Designing a minibinder against a DUF2007 protein

The target was a DUF2007 domain-containing protein from Aurantimonadaceae.

Target sequence: MKELMRSNDAVLISFVGALLNDADIAHFIADQHMSILDGSIGVLPRRIMVDPDEIEKARRLMRESALGHELTTESR

Starting binder: NNNLKNLSPEELEELEAKRARKRGISRYLRLAKKAEESDDIEIKEEYIEEADEMLEGDDSPLARVMKRHLKTIKKQLEKMKAAQ

Co-folded model of the target and the binder:
Amino acid sequence: MKELMRSNDAVLISFVGALLNDADIAHFIADQHMSILDGSIGVLPRRIMVDPDEIEKARRLMRESALGHELTTESR
Amino acid sequence: NNNLKNLSPEELEELEAKRARKRGISRYLRLAKKAEESDDIEIKEEYIEEADEMLEGDDSPLARVMKRHLKTIKKQLEKMKAAQ
Repeated sequence: MKELMRSNDAVLISFVGALLNDADIAHFIADQHMSILDGSIGVLPRRIMVDPDEIEKARRLMRESALGHELTTESR
Repeated sequence: NNNLKNLSPEELEELEAKRARKRGISRYLRLAKKAEESDDIEIKEEYIEEADEMLEGDDSPLARVMKRHLKTIKKQLEKMKAAQ
């Protein structure tokens, strides 16, 4: 799996999930429980993970949806 | 020919469409975030209604995704009402 994006904005995460579902792109969201360490609530964002075979399709979809600025740096 | 006044009609149309999509995404996500974060049923309803009005008559693929995403927020509202 490759990281498409990360964000502390739960609504943005669920919206991108809806975009990916509409395009039939397999993905999962890394749970915020896995991201909470040392009592630092909200410091570690949720991540959207996509199959390496579909990561470029997902990146293109986000750029076409005016969300290219939300992509993880290595995905830009 | 990178100057705005030298753009072809096709290039100008694409630029405006891109700007409109960006504005639409930004507006929708702001409304959706405010609705999601609202603990008050009446306030949540107001943001949901505003998002519905924004999307009224818009049948674009992007608006379709926004409408489906908004439906999940509406389901949260129904659960809040049932728990009263």

All structures and binding effects described here were predicted by computer, not measured in a laboratory.

The first step, K33R in the binder's first helix, was predicted to tighten binding. Lys33 had only grazed the target's Asp9 and Val11, whereas arginine settled against both and formed a salt bridge with Asp9. Its broad, positively charged tip probably reached the aspartate more easily. This became the best design so far.

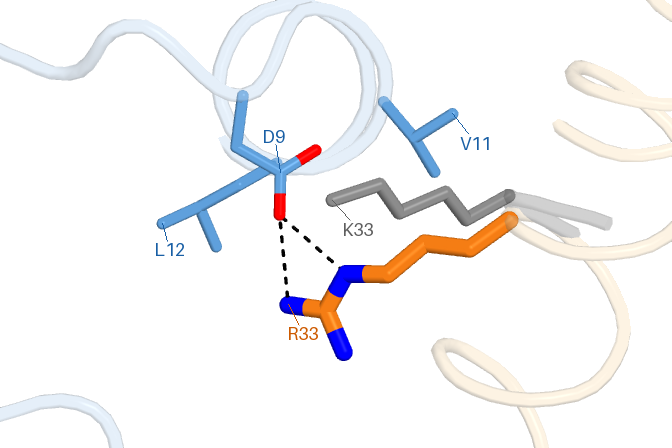
K33R beside target Asp9, Val11 and Leu12, with the old side chain gray, the new one orange and target residues blue. These views use one predicted model apiece and draw its polar contacts as dashes; the text goes by what most predictions agree on, which may be fewer bonds.

Next, I25W, E36Y and R68E together were predicted to bind far more weakly. Trp25 gained a hydrogen bond to the backbone of target Ser65, and Tyr36 reached target Ala10 as well as Val11. In the third helix, however, Glu68 lost arginine's salt bridge to target Asp22. Charge repulsion or the bulky new rings may have outweighed the added contacts.

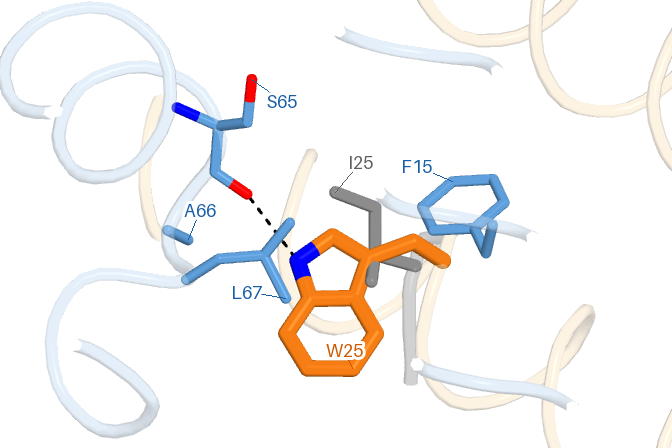
I25W with target Phe15, Ser65, Ala66 and Leu67.

Combining L29I, L62F and R68K weakened predicted binding. Ile29 touched target Phe15 as leucine had, but Phe62 exchanged faint contacts with target Phe15, Leu19 and Ser65 for one with Leu61. The shorter Lys68 only brushed target Asp22. Losing that salt bridge may have mattered, though this step did not separate the mutations.

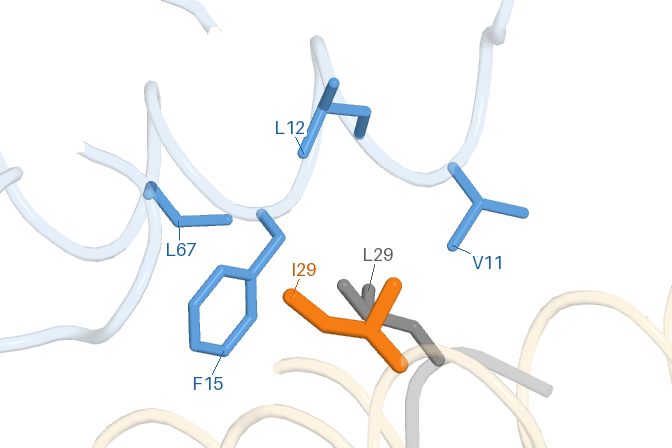
L29I among target Val11, Leu12, Phe15 and Leu67.

With A32M, in the first helix, predicted binding stayed about the same. Methionine skimmed target Val11 just as alanine had, so its extra length bought no firmer contact. Alanine was retained.

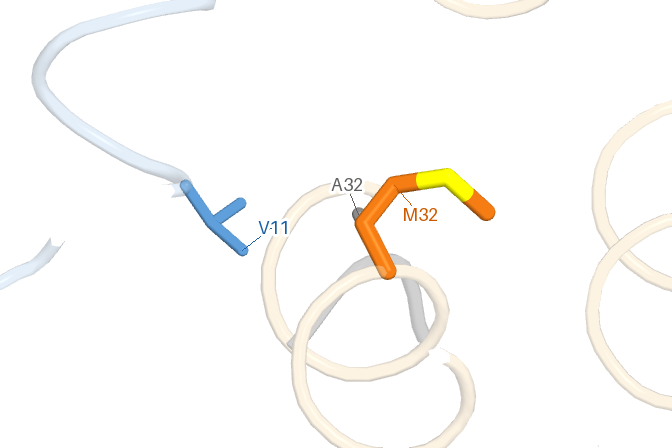
A32M next to target Val11.

E78A, in the third helix, was predicted to bind about as tightly as the best design so far. Neither side chain made lasting contact with the target, which probably explained why removing the charge mattered little. The mutation was not kept.

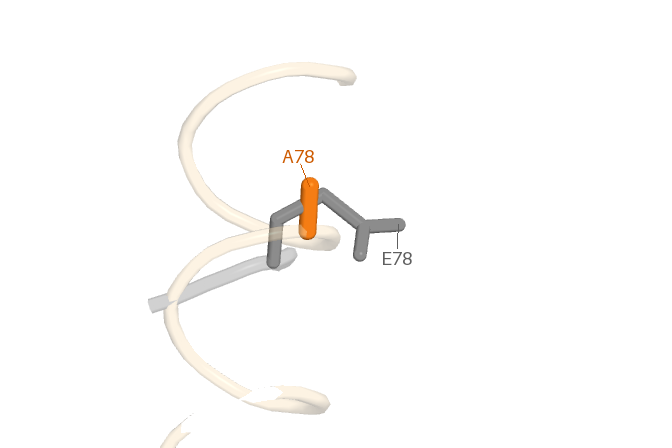
E78A, with no target residue near enough to show.

The V65I variant was predicted to bind more weakly. On the third helix, Val65 had nestled against target Phe15, Ala18, Leu19 and Asp22, and isoleucine kept all of these except Phe15. Both side chains are branched and hydrophobic, suggesting that this spot had little room for even one more carbon.

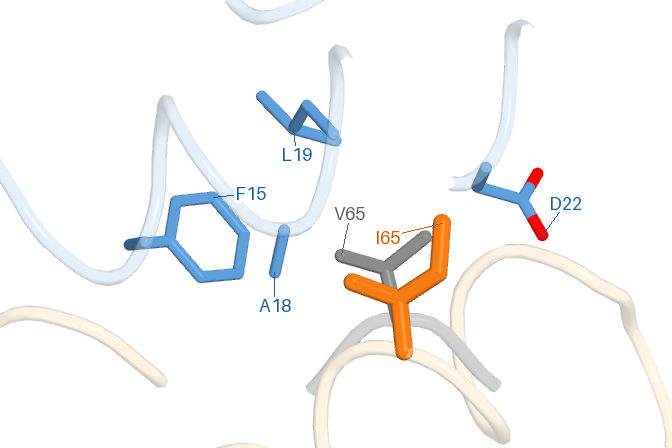
V65I facing target Phe15, Ala18, Leu19 and Asp22.

R33Y made predicted binding far weaker. Tyrosine still lay against target Val11, but arginine's packing and salt bridge with target Asp9 were gone. Together with the first step, this suggested that engaging the aspartate was the main value of binder position 33, a job poorly suited to a neutral ring.

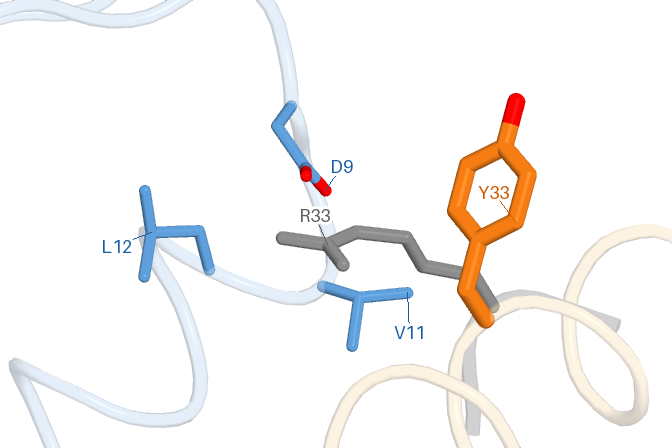
R33Y near target Asp9, Val11 and Leu12.

R21L, L62Q and R68K together left predicted binding essentially unchanged. Leu21 gave up arginine's hydrogen bond to the backbone of target Glu64 and leaned on target Ser65, as did Gln62. This time Lys68 preserved the salt bridge to target Asp22. The mutations may have been individually mild or may have offset one another, and the set was not adopted.

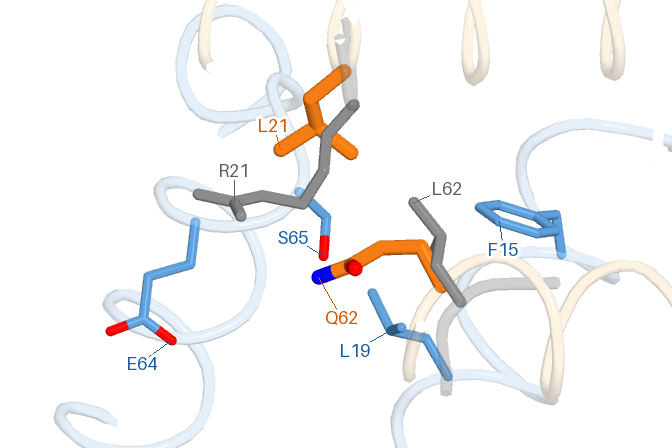
L62Q and R21L with target Phe15, Leu19, Glu64 and Ser65.

On its own, I25Y was predicted to bind much more weakly. Ile25, in the first helix, had rested on target Phe15, Ser65 and Leu67, and tyrosine lost only Ser65. That modest difference hardly explained so large a drop, although a rigid ring with a polar tip may have fitted this largely hydrophobic patch poorly.

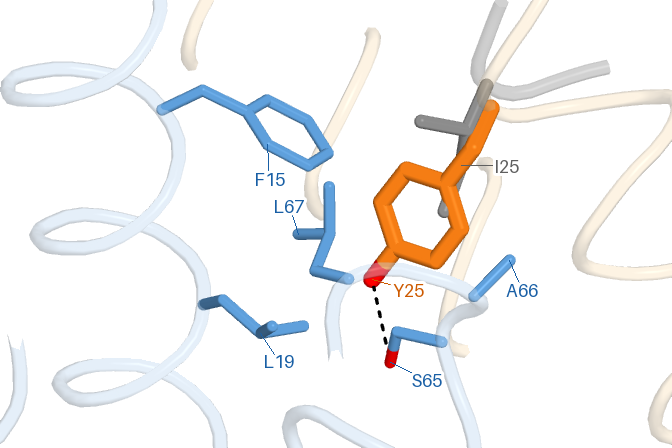
I25Y among target Phe15, Leu19, Ser65, Ala66 and Leu67.

Y28E, R33L and V65R gave far weaker predicted binding, and the complex could not be modelled reliably. Previously, Tyr28 and Val65 had both touched target Phe15, while Arg33 paired with target Asp9. Placing charges beside a hydrophobic ring while removing the aspartate's partner was a plausible cause.

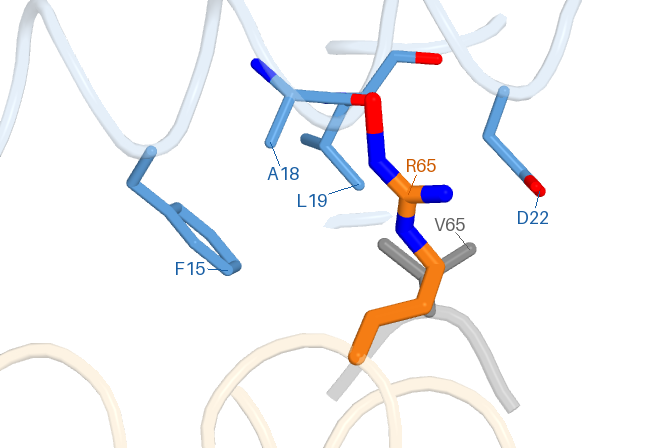
V65R with target Phe15, Ala18, Leu19 and Asp22.

A variant carrying R21Q, L62Y and M66L was also predicted to bind far more weakly. Gln21 kept the hydrogen bond to the backbone of target Glu64, and Leu66 stayed on target Phe15. But Tyr62 lost even leucine's light contacts, and the binder's unchanged Tyr28 came away from Phe15. Disturbed packing around that ring may have been responsible.

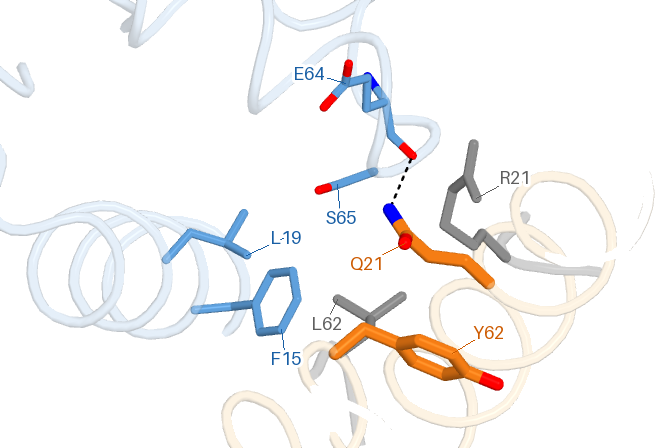
R21Q and L62Y near target Phe15, Leu19, Glu64 and Ser65.

I25L, E42A and R68K together were predicted to bind more tightly. Leu25 held on to target Phe15 and Leu67 while releasing Ser65, and Lys68 maintained the salt bridge to target Asp22. Position 42, in the binder's second helix, had no stable target contact before or after. Leucine's different branching might have suited the patch, but the contacts did not reveal which mutation helped. All three joined K33R in the best design so far.

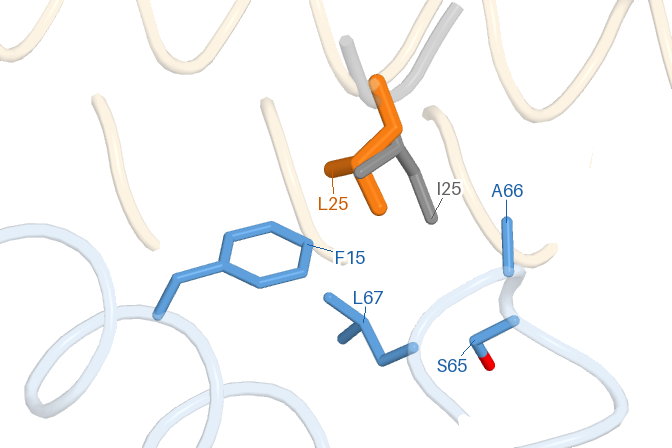
I25L beside target Phe15, Ser65, Ala66 and Leu67.

Adding A32Y, L62K and K68S to that design greatly weakened predicted binding. Tyr32 made firmer contact with target Val11, but the binder's Glu36 lost its own. Lys62 abandoned target Phe15, against which Leu62 had now settled, and the short, neutral Ser68 could not sustain the salt bridge to target Asp22. These losses apparently outweighed the gains, which included Leu25 reaching target Ala66.

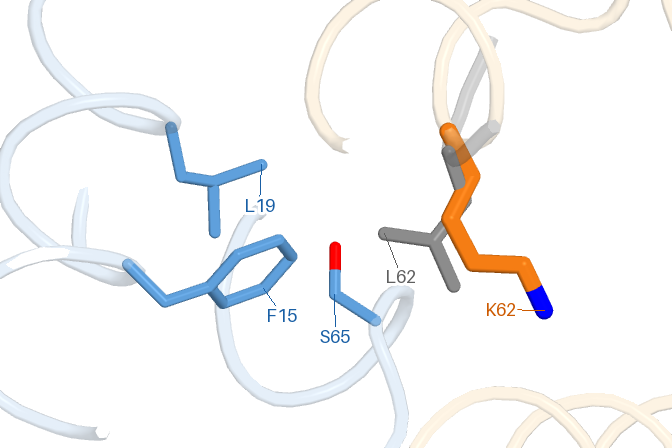
L62K with target Phe15, Leu19 and Ser65.

K22A made little difference to predicted binding. In the first helix, lysine's long side chain had lain against target Ala66, which alanine scarcely reached. That contact therefore seemed to contribute little, though Lys22 stayed in the design.

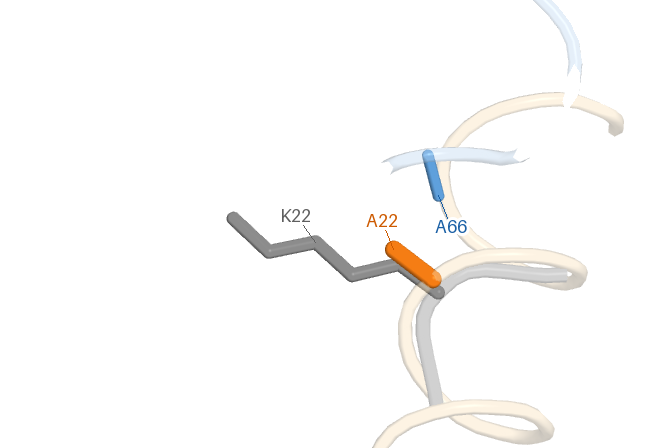
K22A next to target Ala66.

With L29T, A42E and H69Y, the binder was predicted to bind much more weakly, and no trustworthy arrangement of the complex emerged. Leu29 and His69 had both touched target Phe15, and His69 had hydrogen-bonded to target Ser14. Threonine offered less hydrophobic surface, and tyrosine may have been too long to replace histidine, while A42E merely restored a starting residue outside the interface.

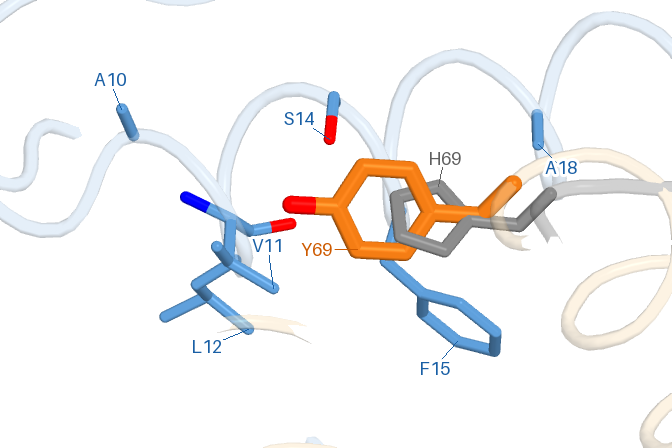
H69Y overlaid on the earlier design's pose, with target residues including Ser14, Phe15 and Ala18.

K22E, Y28E and R64W likewise produced far weaker predicted binding, leaving the binder's placement uncertain. Lys22 had touched target Ala66, Tyr28 had lain on target Phe15, and Arg64 had formed a salt bridge with target Asp22. Glutamate was probably a poor partner for the aromatic ring, and tryptophan had no charge to offer the aspartate.

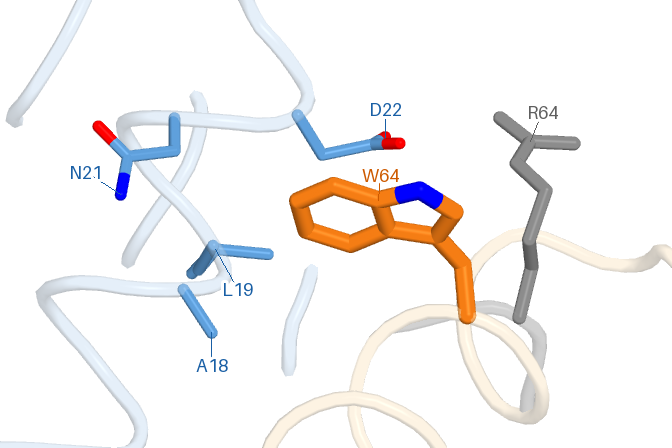
R64W overlaid on the earlier design's pose, beside target Ala18, Leu19, Asn21 and Asp22.

After E46A, predicted binding was about the same. This second-helix position had no persistent contact with the target in either form. The binder's Leu62 picked up a contact with target Ser65, to no evident benefit, and the mutation was left out.

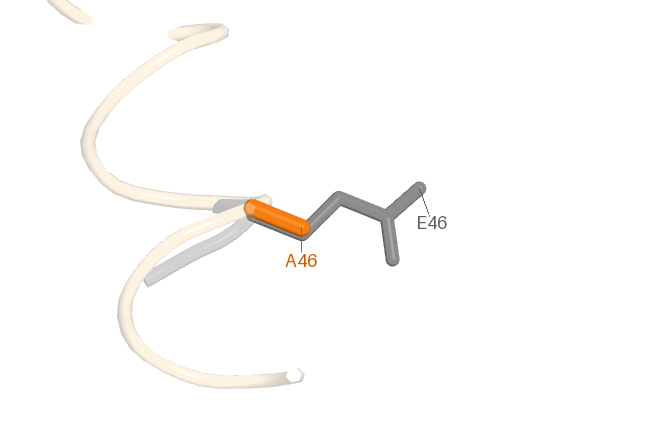
E46A, with no target residue close enough to draw.

V65Y was predicted to weaken binding sharply. Tyrosine touched only target Phe15, giving up valine's contacts with Ala18, Leu19 and Asp22. Elsewhere, binder Lys22 left target Ala66, and binder Arg64 lost its salt bridge to target Asp22. The ring probably could not fit where valine had, forcing the binder to shift.

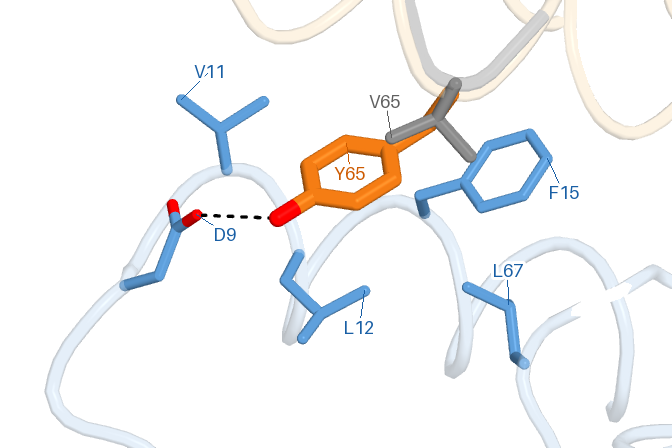
V65Y with target Asp9, Val11, Leu12, Phe15 and Leu67, the old binder overlaid on the new pose.

R33V, M66K and K68E together were predicted to bind far more weakly. Val33 still touched target Val11 but lost the salt bridge to Asp9, and Glu68 lost the one to target Asp22. Lys66 remained against target Phe15, bringing a charge to a contact formerly made by nonpolar methionine. Any of these could have contributed.

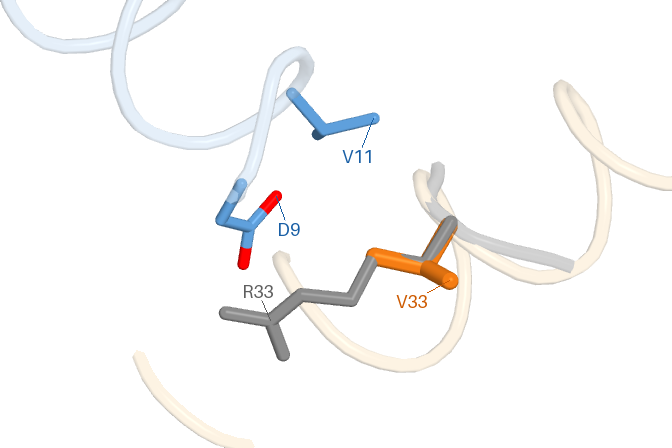
R33V beside target Asp9 and Val11.

The best design overall carried K33R, I25L, E42A and R68K, and was predicted to bind far more tightly than the starting binder, with a confidently modelled interface.

Final binder: NNNLKNLSPEELEELEAKRARKRGLSRYLRLARKAEESDDIAIKEEYIEEADEMLEGDDSPLARVMKKHLKTIKKQLEKMKAAQ

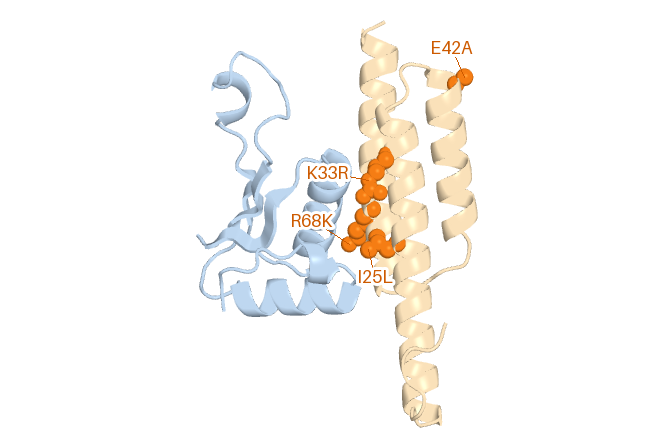
The final complex, with the target pale blue, the binder pale orange and side chains that differ from the start as orange spheres.

The predictions favored a binder that surrounded target Phe15 with mostly hydrophobic side chains: Leu25, Tyr28 and Leu29 from the first helix, and Leu62, Val65 and Met66 from the third. Size appeared to matter, with an aliphatic residue preferred at binder position 25 and small valine at 65. Binder His69 completed the group and hydrogen-bonded to target Ser14, although it was never changed alone.

Around that core, the predictions favored positive charges facing the target's aspartates: arginine at binder position 33 for Asp9, and Arg64 plus lysine or arginine at 68 for Asp22. Single mutations argued against tyrosine at binder positions 25, 33 and 65, and even isoleucine at 65. Combined mutations argued, less directly, against putting charges around target Phe15 or removing the positive partners of target Asp22.